The target was an XRE family transcriptional regulator from Devosia: MTLPIDPARRSPKGDHNRRIALGLELEQFAVEAGVELEALRQYELTSPDQDFDLAVADRVGRALERLEAHPPPSQRVVT

The starting binder was a nanobody, numbered here sequentially along its chain: QVQLVESGGGSVQPGESLRLSCQASGRGSNLNLMAWYRQAPGKQRELVARIAIGGYTNYGDSAWGRFTISRDNTRNTVYLQMTSLNVEDTAVYYCNGIGVDPSNYDDLSEYWGRGTQVTVSS

The site had two parts. The nanobody's CDR3 loop lay against a target helix spanning Lys13 to Leu22, while CDR2 and nearby framework residues met the target's Gly23 to Gln28 segment and C-terminal loop. All structures and binding outcomes were computed, not measured.

## Variant 1

L33F/Y59F changed Leu33, which touched target Ala21 and Gly23, and Tyr59, whose backbone paired with target Gln75 and Val77. Predicted binding was greatly reduced. No reliable pose emerged, leaving the cause unclear.

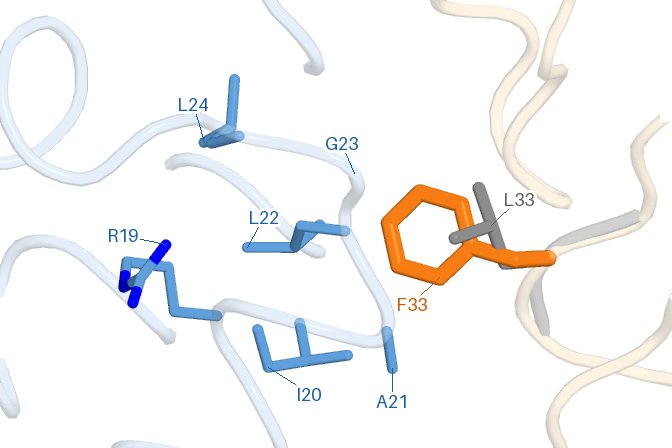
L33F overlaid on the earlier pose near target Ala21 and Gly23, with the old side chain gray, the new one orange and target residues blue. These views use one predicted model apiece and draw its polar contacts as dashes; the text counts only contacts that most of the models share.

## Variant 2

Y105D/D106Q replaced Tyr105, which rested on target Gly14 and Arg18, and Asp106, which hydrogen-bonded to target Ser11, Gly14 and Asn17. Predicted binding was reduced. Asp105 sat near target Asp15, probably causing repulsion, and Gln106 lost the Gly14 bond.

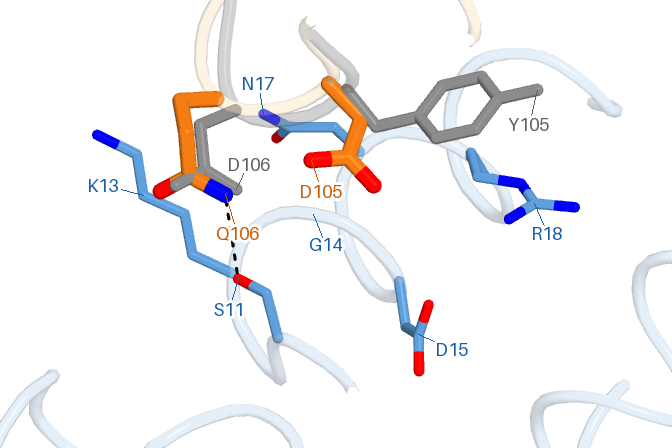
Y105D/D106Q beside target Ser11, Gly14, Asp15 and Arg18.

## Variant 3

Y56F/T57A removed the hydroxyls bonding Tyr56 to target Gln28 and Thr57 to target Ser74. Predicted binding was essentially unchanged. Phe56 packed more widely and Ala57 kept the backbone bonds, suggesting that ring and backbone mattered more than the hydroxyls. Neither mutation was kept.

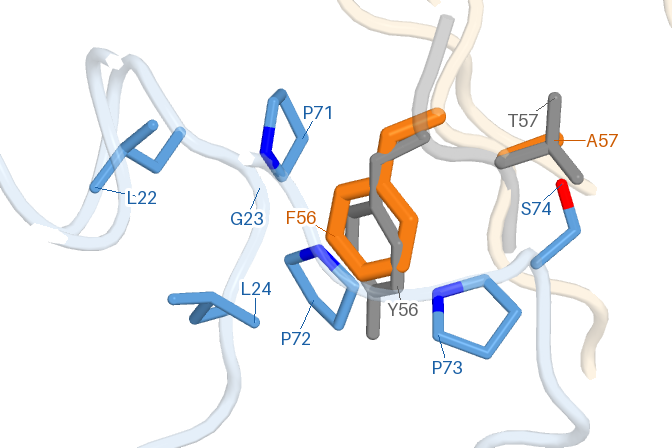
Y56F/T57A beside target Leu24, Pro72 and Ser74.

## Variant 4

G55N/D106S altered Gly55, which grazed target Ser74, and the hydrogen-bonding Asp106. The pair reduced predicted binding. Asn55 found no stable partner, while Ser106 lost the bonds to target Ser11 and Gly14, a likely cost of removing the carboxylate.

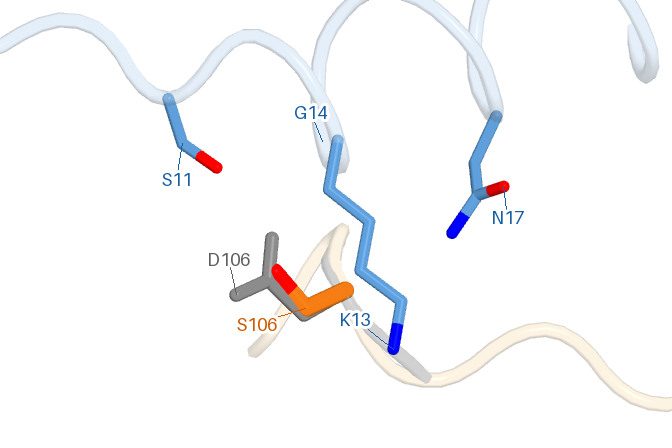
D106S near target Ser11, Lys13 and Gly14.

## Variant 5

N58Q/Y105G lengthened Asn58, which touched target Val77, and removed the Tyr105 ring from the target helix. Predicted binding was reduced. Gln58 gained a bond to the target Gly23 backbone, but Gly105 made little contact and Asp106 lost its bonds to target Ser11 and Gly14. The ring may have positioned its neighbor.

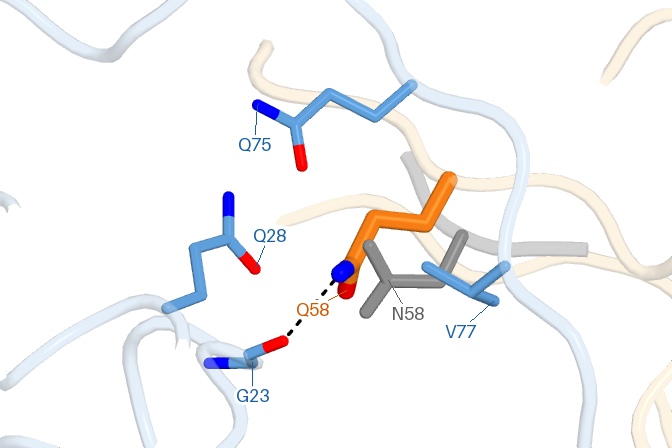
N58Q near target Gly23 and Val77.

## Variant 6

Y56F/D106T changed Tyr56, which lay against target Leu24 and Pro72 to Ser74, and Asp106 on the helix. Predicted binding fell. Thr106 retained only packing against target Lys13, and Phe56 covered less of the loop. Since Y56F was tolerated in variant 3, D106T was the likelier cause.

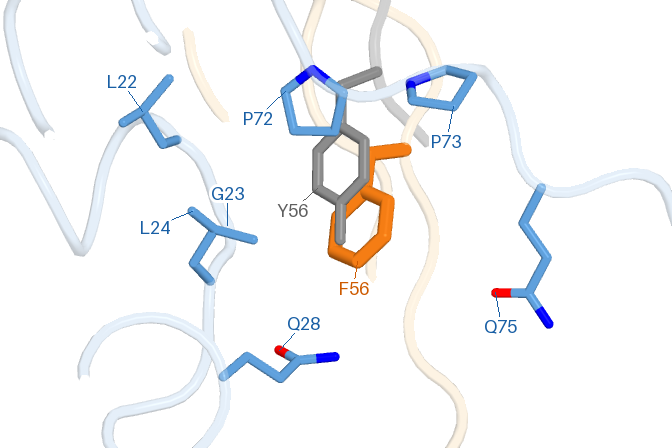
Y56F among target Leu24, Gln28 and Pro72.

## Variant 7

I53R/Y105W replaced Ile53, which had no stable contact, and Tyr105, which touched target Gly14 and Arg18. Predicted binding was reduced. Trp105 preserved those contacts and Arg53 made none; Val100 lost target Ala21, but the contacts explained little else.

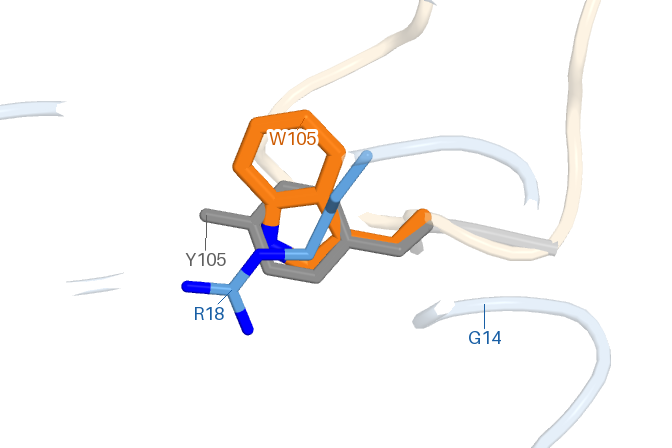
Y105W beside target Gly14 and Arg18.

## Variant 8

G54S/T57L changed Gly54, which brushed target Pro71, and Thr57, bonded to target Ser74 and Gln75. Predicted binding improved, making this the best design so far. Leu57 kept the backbone bonds and packed against Ser74, while Asn58 gained a bond to the Gln75 backbone. A closer fit along this target loop may have helped, though Ser54 could also have contributed.

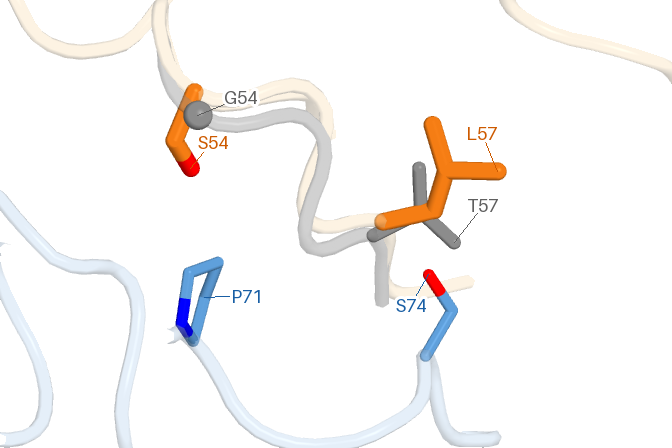
G54S/T57L near target Pro71 and Ser74.

## Variant 9

S29A/G99R altered two residues without stable target contacts. Predicted binding improved, and both mutations were carried forward. Neither new residue engaged the target, although Tyr56 now reached target Gly23. Any effect was probably indirect.

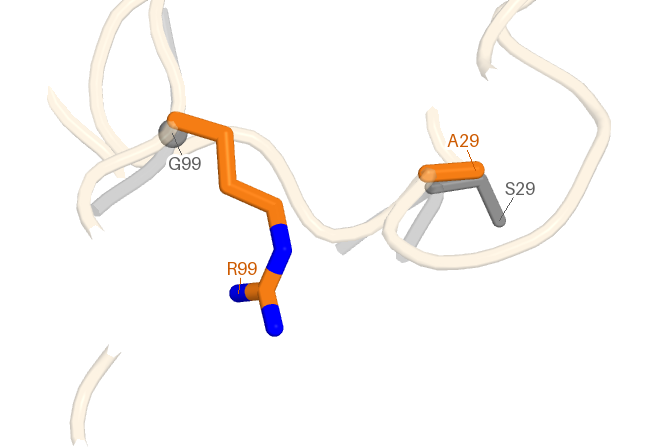
S29A/G99R, with no target residue close enough to draw.

## Variant 10

L57A/D107Y changed Leu57, packed against target Ser74, and Asp107, at the edge of target Asn17. With predicted binding about unchanged, the pair was set aside. Ala57 lost the packing but kept the backbone bonds, which perhaps sufficed, and Tyr107 remained peripheral.

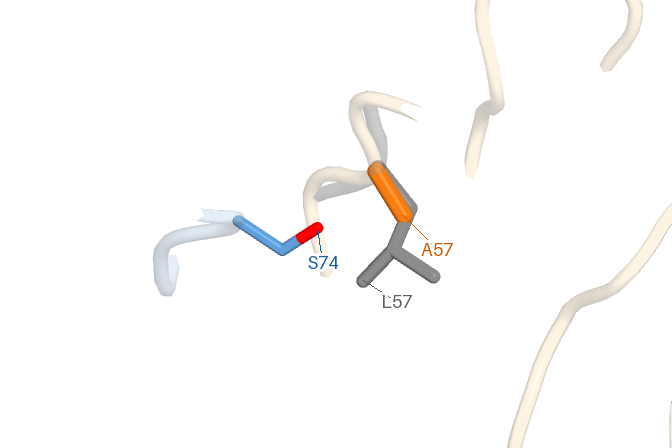
L57A beside target Ser74.

## Variant 11

R50Y/S103G replaced Arg50, which bonded to the target Gly23 backbone and formed a salt bridge with target Glu25, and Ser103, which had no lasting contact. Predicted binding improved, giving a new best design so far. Tyr50 hydrogen-bonded to both partners and packed against Gly23, while binder Asn58 and Tyr59 gained contacts with target Arg76. This adjustment may have outweighed the lost salt bridge, though the role of Gly103 was unresolved.

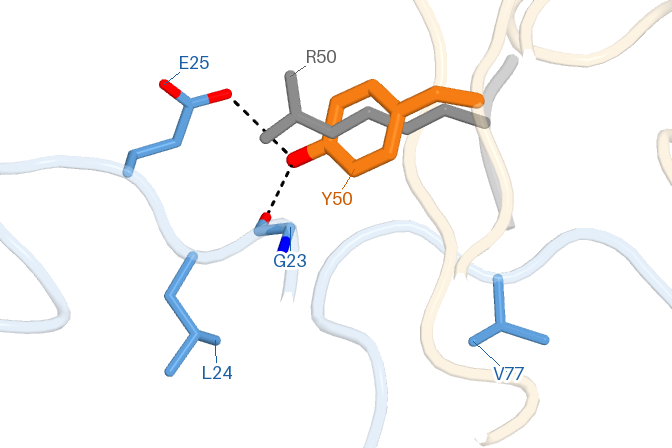
R50Y beside target Gly23 and Glu25.

## Variant 12

Y56L/N58F changed Tyr56, which bridged the target's Leu24 region and C-terminal loop, and Asn58, against target Arg76. Predicted binding was reduced. Leu56 missed target Gln28, Pro73 and Ser74, Phe58 made little contact, and Tyr59 and Asp61 lost their bonds to target Arg76. A looser hold on the loop was the likely reason.

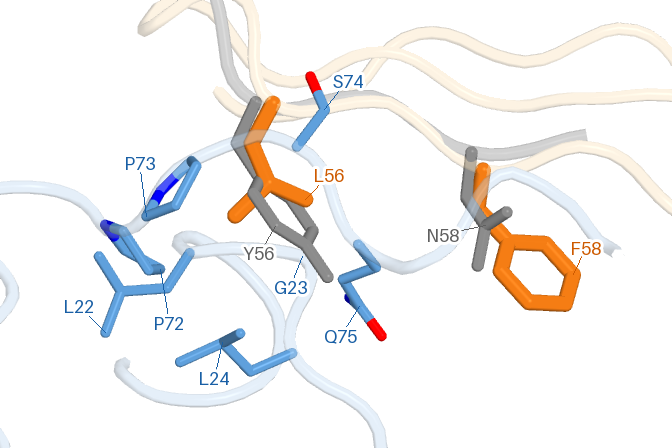
Y56L/N58F near target Leu24, Pro72 and Gln75.

## Variant 13

L57A/R99N shortened Leu57, against target Ser74, and replaced Arg99, which had no stable partner. The mutations reduced predicted binding. Ala57 scarcely reached Ser74, and Asn58, Tyr59 and Asp61 lost interactions with target Arg76. Because Ala57 had been tolerated earlier, R99N or the changed background may have mattered.

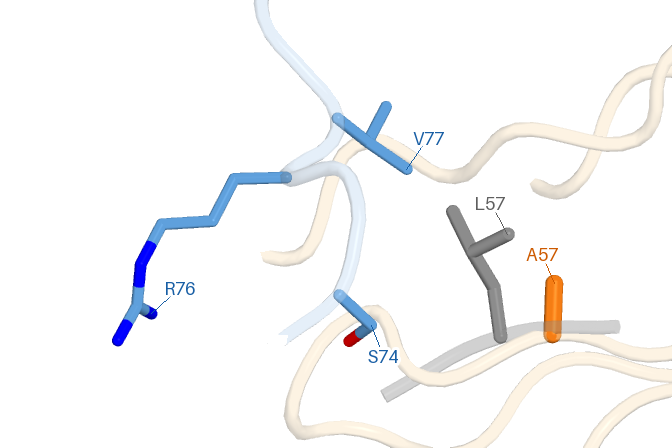
L57A near target Ser74 and Arg76.

## Variant 14

S54T/Y105R altered Ser54, now against target Pro71, and Tyr105, against target Gly14 and Arg18. Predicted binding dropped sharply. The pose shifted, Arg105 paired with target Glu27, and CDR2 lost bonds to target Glu25 and Arg76. A positive charge may have been unwelcome beside target Arg18.

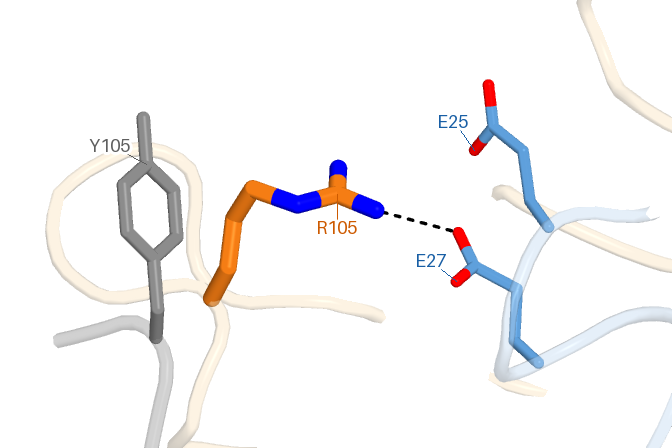
Y105R near target Glu25 and Glu27, with the old binder overlaid on the new pose.

## Variant 15

A29S/Y50R reverted Ala29, outside the interface, and Tyr50, bonded to target Gly23 and Glu25. Predicted binding was reduced. The salt bridge returned, but Asn58 and Tyr59 lost interactions with target Arg76. This mirrored variant 11 and pointed to a benefit from Tyr50, without isolating it.

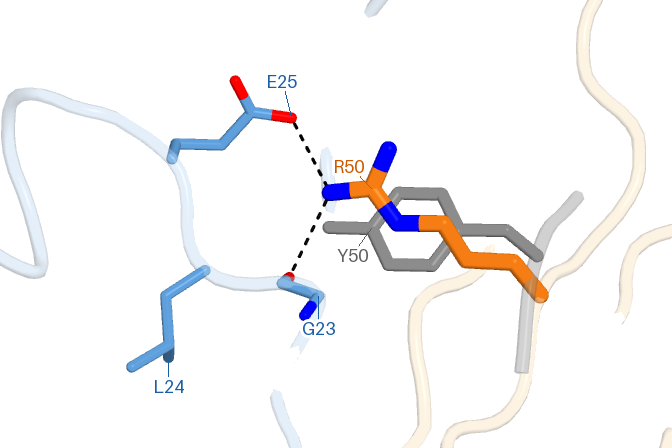
Y50R beside target Gly23 and Glu25.

## Variant 16

A52V/Y59A enlarged Ala52, which skimmed target Ala21 and Leu22, and truncated Tyr59, which lay on target Arg76 and Val78. Predicted binding was greatly reduced. In a shifted pose, Val52 met target Leu22 and Ala59 had no stable contact. Crowding, loss of the ring or both could have displaced the binder.

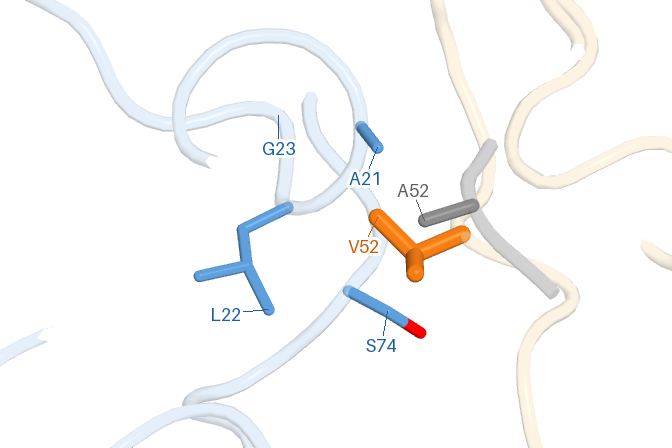
A52V beside target Ala21 and Leu22.

## Variant 17

D106A/L108A trimmed Asp106, bonded to target Ser11 and Gly14, and Leu108, against target Asn17 and Ile20. Predicted binding declined. Both bonds and the Ile20 contact disappeared, and Val100 left target Ala21, suggesting that the alanines held the helix poorly.

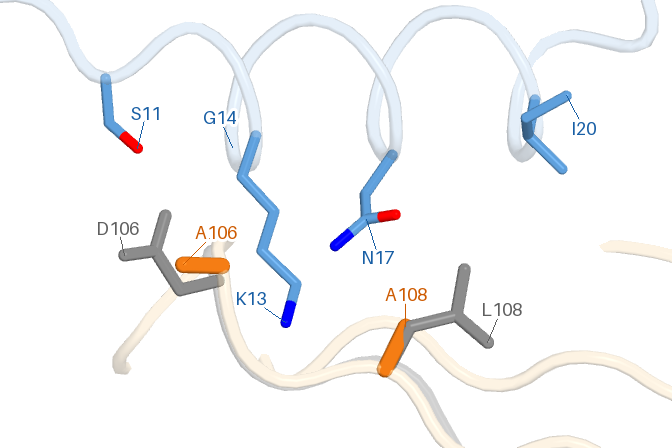
D106A/L108A near target Ser11, Gly14, Asn17 and Ile20.

## Variant 18

L57V/I98L reshaped Leu57, against target Ser74, and Ile98, against target Ile20. Predicted binding was reduced. Val57 kept only its backbone bond, Leu98 hardly reached Ile20, and Val100 and Leu108 lost helix contacts. Shape apparently mattered as well as hydrophobicity.

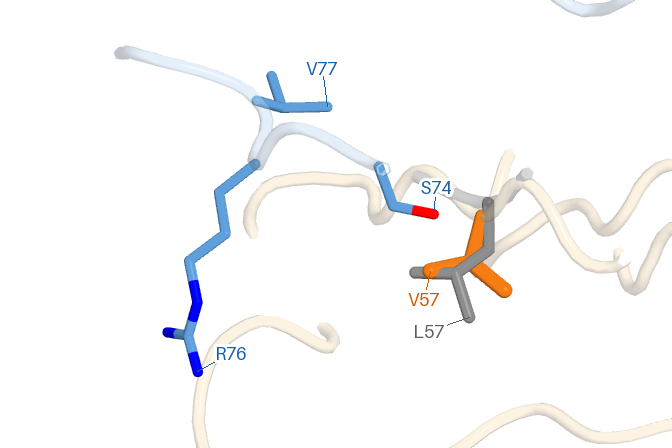
L57V near target Ser74 and Arg76.

## Variant 19

S54D/Y105W changed Ser54, on target Pro71, and Tyr105, on target Gly14 and Arg18. Predicted binding fell steeply, and no dependable pose remained to explain why. Trp105 had accompanied a smaller loss in variant 7, so Asp54 may have added to the cost.

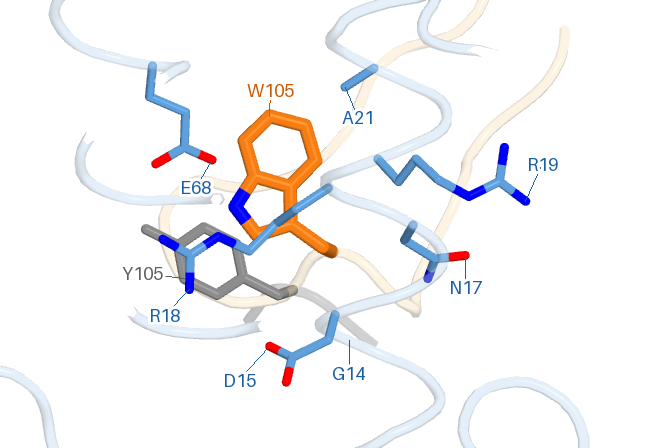
Y105W overlaid on the earlier pose near target Gly14 and Arg18.

## What the target favors

The best design overall was variant 11, carrying S29A/R50Y/G54S/T57L/G99R/S103G. Its interface was modelled with confidence, and predicted binding was greatly improved over the start.

Its sequence was: QVQLVESGGGSVQPGESLRLSCQASGRGANLNLMAWYRQAPGKQRELVAYIAISGYLNYGDSAWGRFTISRDNTRNTVYLQMTSLNVEDTAVYYCNGIRVDPGNYDDLSEYWGRGTQVTVSS

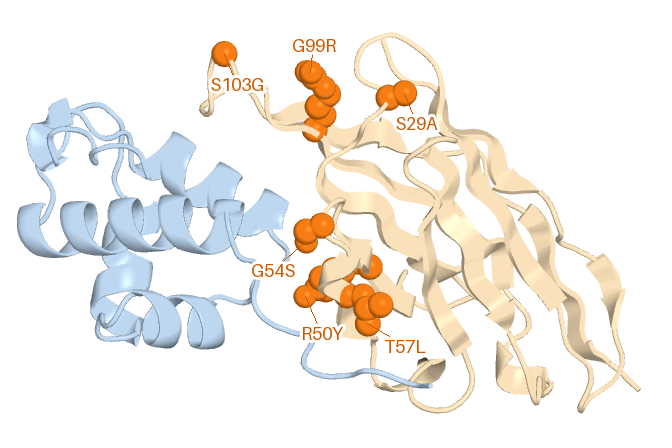
The final complex, with the target pale blue, the binder pale orange and side chains that differ from the start as orange spheres.

Because mutations came in pairs, individual preferences remain inferences. Along the target helix, the predictions favored binder Tyr105 for packing, Asp106 for hydrogen bonds, and the hydrophobic shapes of Ile98, Val100 and Leu108. Across the target loops, they favored tyrosine at binder position 50, aromatic rings at 56 and 59, and a backbone bond from 57, where leucine also packed. Binder Asn58, Tyr59, Asp61 and Trp64 together held target Arg76.

The predictions argued against replacing Asp106, placing either charge, glycine or tryptophan at 105, or removing the rings at 56 and 59. Extra bulk at binder positions 33 and 52, and threonine or aspartate at 54, also warrant caution, since each accompanied a large loss of predicted binding.